Engineer: The target is a GFA family protein from Xanthomonadales: MAAPRLQDAGLEAARLEGACHCGAVRVSIPAAAVGVVICHCGDCRRLHGNGFAMLVADRDAVAWSGDADRVRHRTSPGVQRSFCPHCGSRLAKEPDDAPKLLLSAGLFDDARDRGAIRHLHVESAPTWDAVPPASPAA

The starting nanobody, numbered sequentially: EVQLVESGGGLVQAGGSLRLFCAASGFTLSDYPTAWLRQAPGKRREWVALILPSGRTYYADSVKDRFTISRDNAKNTVSLQMNSLKPEDTAIYFCARIWGGLPELWGQGTQVTVSS

Analyst: Every structure and binding effect here is computed, not measured.

Engineer: Characterise the binding outcome of L50→F in the nanobody's CDR2.

Analyst: Impaired binding is predicted. Leucine only grazes the target's L6, L11 and A32. Phenylalanine sits against the last two, but binder P33, W47 and Y58 each give up a contact while Y58 finds another, so the ring may displace its neighbours.

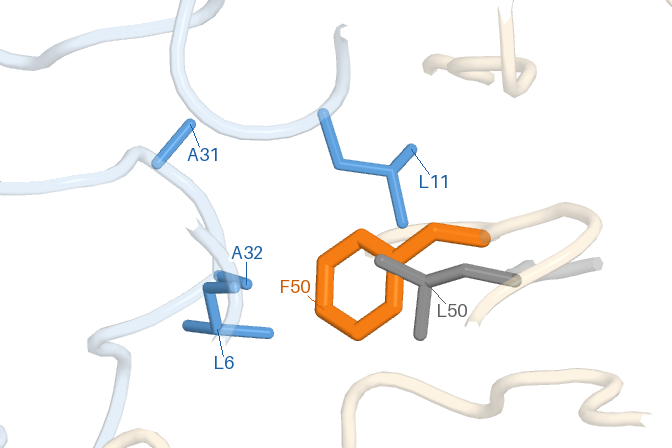
L50→F beside target L6, L11, A31 and A32, with the old side chain gray, the new one orange and the target blue. Only one of the repeated predictions is pictured each time, with dashes for its possible hydrogen bonds; the text follows the consensus of the predictions, so the two can differ.

Engineer: Does D31→E in CDR1 compromise binding relative to the running best?

Analyst: No, it roughly matches it in the prediction. Either residue hydrogen-bonds to target A116 backbone to backbone, which needs no particular side chain.

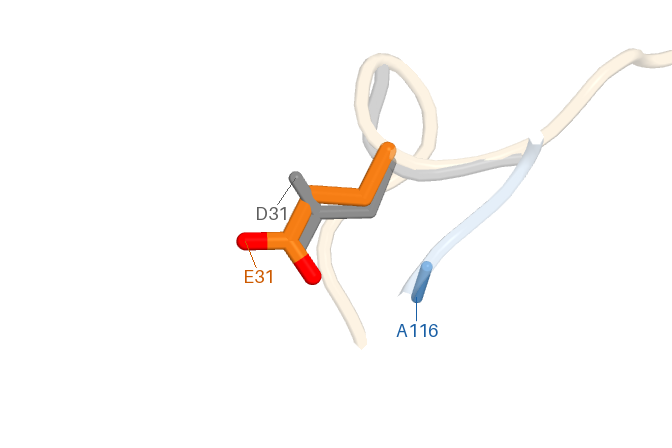
D31→E beside target A116.

Engineer: Tell me if P53→L in CDR2 compromises binding.

Analyst: Yes, predicted binding is compromised. Proline merely brushes target D113 and R114, and with leucine the complex cannot be placed reliably. Proline's rigidity may shape the loop.

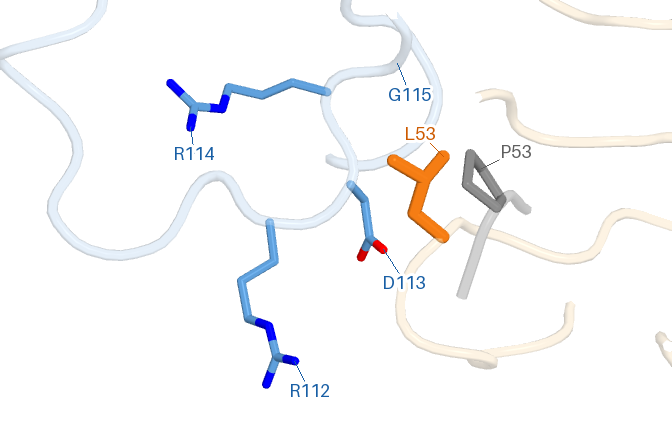
P53→L near target R112 through G115.

Engineer: In which direction does E104→I in CDR3 push binding?

Analyst: Nowhere much, by prediction. The salt bridge to target R118 goes, and isoleucine just skims target P4. The binder shifts, and its framework W47 gains hydrogen bonds to the backbone of target A9 and G10, perhaps offsetting the loss.

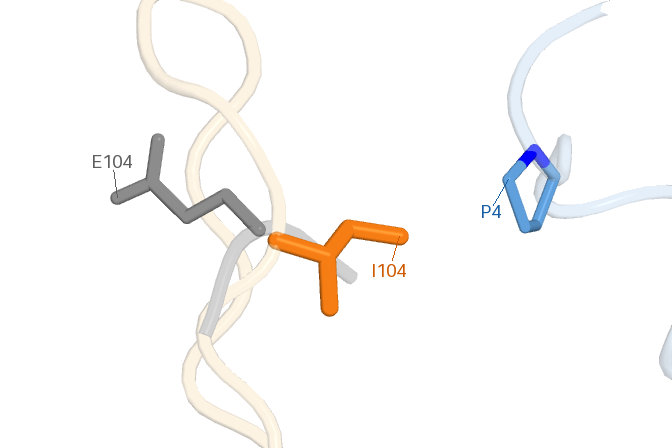
E104→I near target P4, with the old binder laid onto the new pose.

Engineer: Characterise the outcome of G101→N in CDR3.

Analyst: Severely impaired binding is predicted. Glycine makes a backbone hydrogen bond with target A33, whereas asparagine leaves no trustworthy placement. This close approach probably lacks room for its side chain.

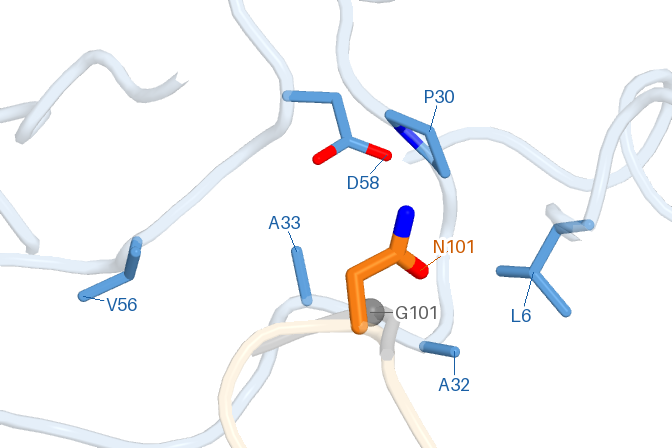
G101→N near target A32, A33, V56 and D58.

Engineer: Does P103→F in CDR3 compromise binding?

Analyst: No, it's a large predicted improvement and becomes the running best. Proline meets only target A3, while phenylalanine lies across P4, R5, L6, A9 and L11, plausibly burying a largely hydrophobic patch. The binder repositions, its W47 hydrogen-bonding to target A9 and G10. Since E104→I made those same bonds without benefit, the ring itself probably matters most.

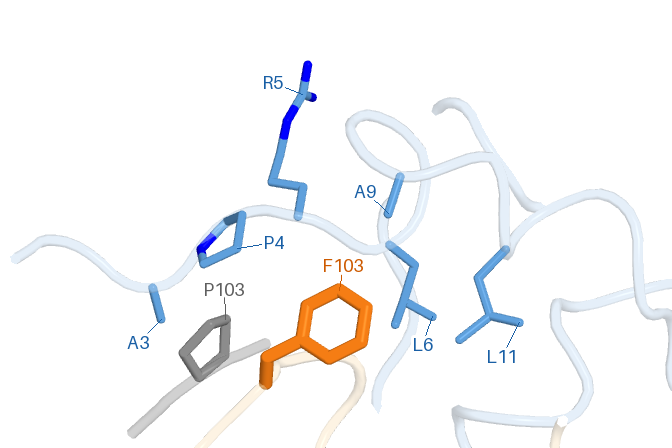
P103→F against target P4, R5, L6, A9 and L11.

Engineer: Tell me if L52→W in CDR2 compromises binding.

Analyst: Yes, heavily, according to the prediction. In the new pose leucine rests against target A31; with tryptophan, no dependable complex emerges. The indole is probably too bulky.

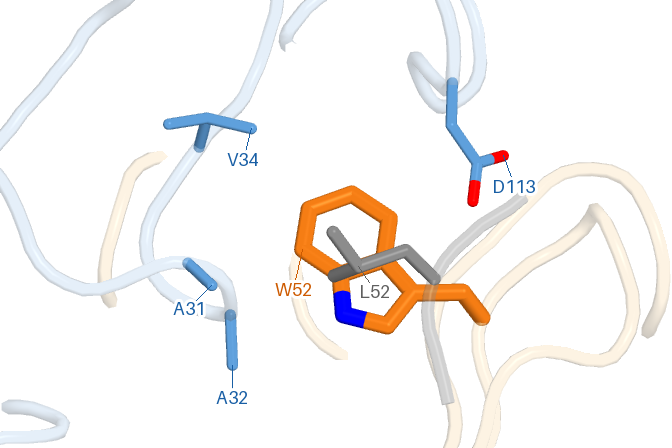
L52→W near target A31, A32, V34 and D113.

Engineer: In which direction does L52→I/Y58→F, both in CDR2, push binding?

Analyst: Upward, by prediction, making this design the running best. Isoleucine keeps target A31 and adds L16 and D110. Phenylalanine loses tyrosine's hydrogen bond to the backbone of target R15, but keeps A14 and A31 and also reaches L16. Covering that leucine with nonpolar groups may explain the gain, though neither mutation can be credited alone.

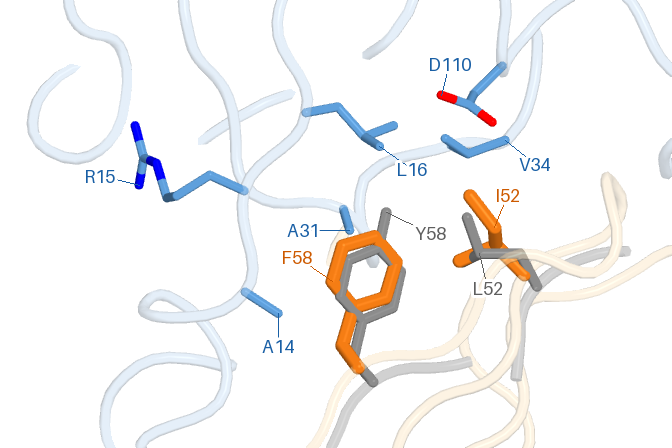
L52→I/Y58→F among target A14, R15, L16, A31 and D110.

Engineer: Characterise the outcome of D31→G.

Analyst: Predicted binding is essentially unchanged. Glycine gives up aspartate's packing against target G115 and A116, and a few contacts elsewhere lapse, but the backbone bond to A116 survives. Again, the side chain seems secondary.

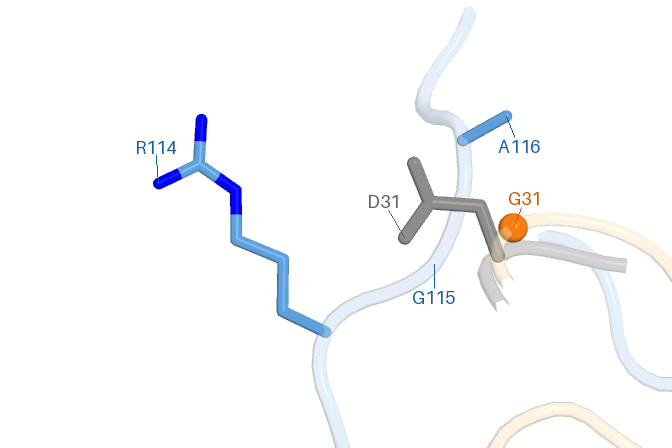
D31→G beside target R114, G115 and A116.

Engineer: Does R56→N/W99→Y, in CDR2 and CDR3, compromise binding?

Analyst: Yes, the predicted loss is large. Arginine's salt bridge with target D110 becomes a hydrogen bond. Tryptophan spans target G35, V37 and R118 and bonds to the A116 backbone, while tyrosine engages only R118. Binder E104 also loses its salt bridge. Either mutation could be responsible.

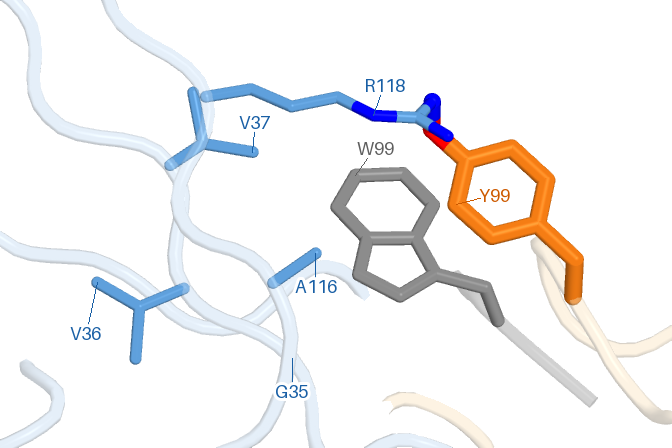
W99→Y near target G35, V37, A116 and R118.

Engineer: Tell me if I98→F in CDR3 compromises binding.

Analyst: No, predicted binding is intact, at about the same level. Phenylalanine retains isoleucine's contacts with target L6 and A32 and adds L11, but binder F103 loses target A9. It looks like an even trade.

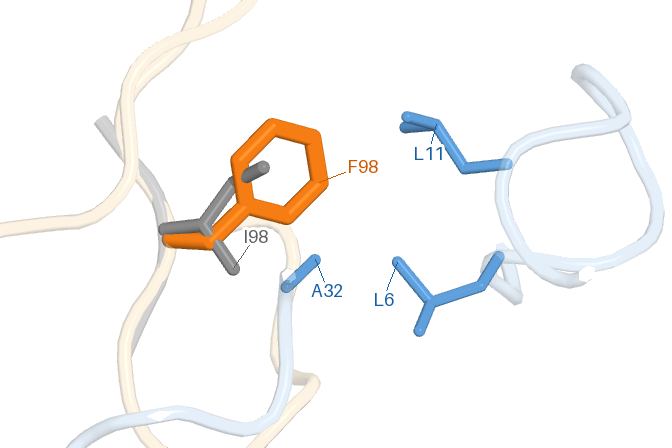
I98→F against target L6, L11 and A32.

Engineer: In which direction does F58→I/G100→L, in CDR2 and CDR3, push binding?

Analyst: Steeply downward, by prediction. Isoleucine keeps target A14 but loses the ring's reach to L16 and A31. Leucine presses against target V56, which glycine hardly met, while neighbouring binder W99 loses its hold on target V37 and A116. Lost coverage and a crowded loop could both contribute.

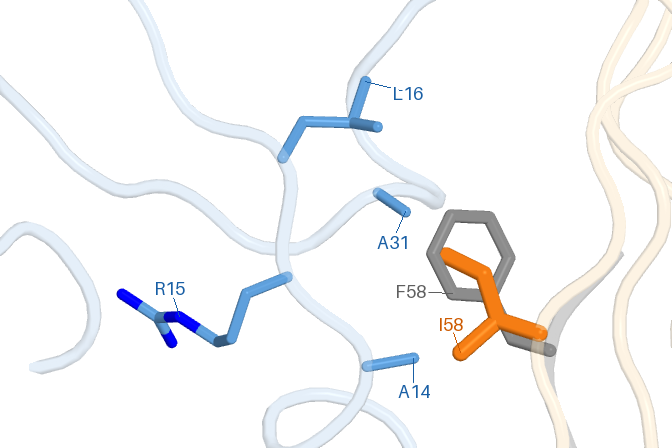
F58→I near target A14, R15, L16 and A31.

Engineer: Characterise the outcome of F58→Y/E104→D.

Analyst: Greatly impaired binding is predicted. Binder positions 58 and 52 both lose target L16, and the shorter aspartate fails to keep the salt bridge with target R118. Losing that bridge was tolerated with E104→I, but in a different design, so the blame can't be assigned.

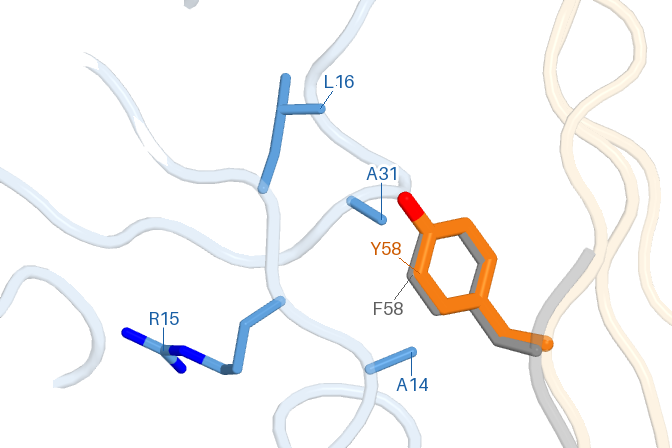
F58→Y near target A14, R15, L16 and A31.

Engineer: Does P33→M/I98→N, in CDR1 and CDR3, compromise binding?

Analyst: Yes, the prediction is weaker. Methionine adds target L6 to proline's contacts with A32 and V34, but asparagine abandons L6 and A32. The binder shifts, and its W47 loses the bonds to target A9 and G10, returning to P4 and R5. A polar amide may suit this greasy spot poorly, though methionine could also be at fault.

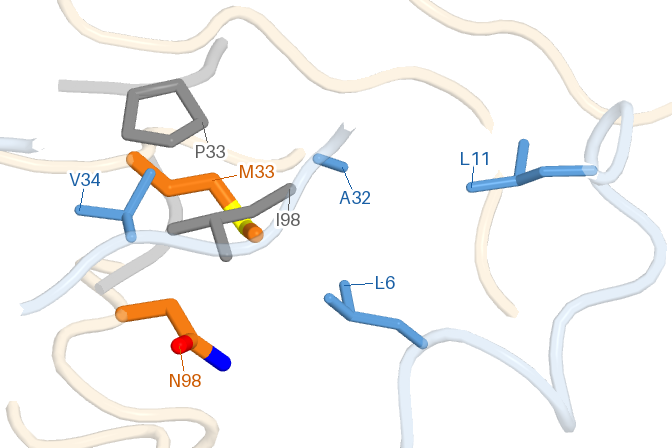
P33→M/I98→N near target L6, L11, A32 and V34.

Engineer: Tell me if P33→S alone compromises binding.

Analyst: It doesn't; it strengthens predicted binding and becomes the running best. Serine drops proline's contacts with target A32 and V34 and makes no lasting ones itself. However, binder G100 and G101 gain backbone hydrogen bonds with V34 and A32 respectively, and binder W99 reaches target V36. The smaller residue may let CDR3 settle closer.

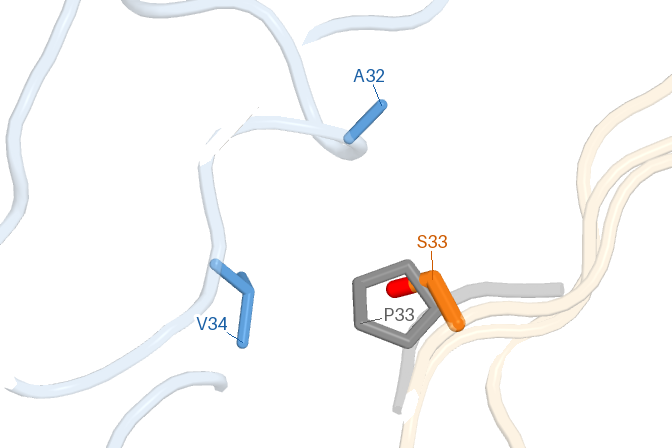
P33→S near target A32 and V34.

Engineer: Which design is best overall?

Analyst: The one carrying P33→S/L52→I/Y58→F/P103→F, predicted to bind far better than the start, with a confidently modelled interface: EVQLVESGGGLVQAGGSLRLFCAASGFTLSDYSTAWLRQAPGKRREWVALIIPSGRTFYADSVKDRFTISRDNAKNTVSLQMNSLKPEDTAIYFCARIWGGLFELWGQGTQVTVSS

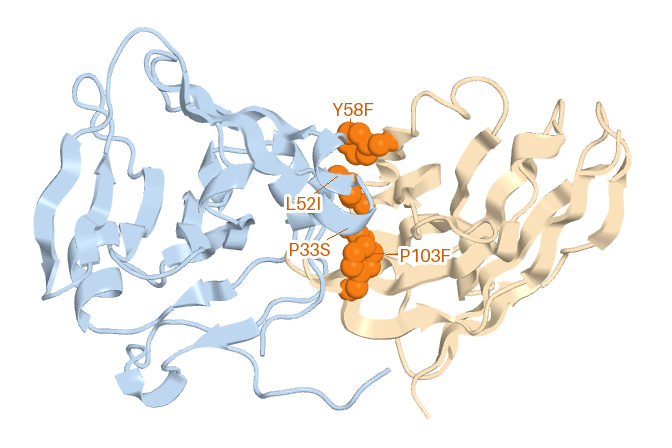
The final complex, target pale blue and binder pale orange, with side chains that differ from the start as orange spheres.

Engineer: What does this target want from a binder?

Analyst: The predictions favor hydrophobic coverage and close backbone pairing. The clearest gain is binder F103 over the target's P4 to L11 patch, which framework W47 also grips. Binder I52 and F58 together suit the surface around target A14, L16 and A31, while W99 spans target G35 to V37 and R118. Binder R56 and E104 supply salt bridges to target D110 and R118, though neither is shown to be essential.

On the binder, the predictions also favor serine at 33, proline at 53, glycine at 101 and probably 100, and a hydrophobic residue at 98; position 31 is tolerant. They disfavor phenylalanine at 50 and tryptophan at 52, where extra bulk appears to disturb the fit.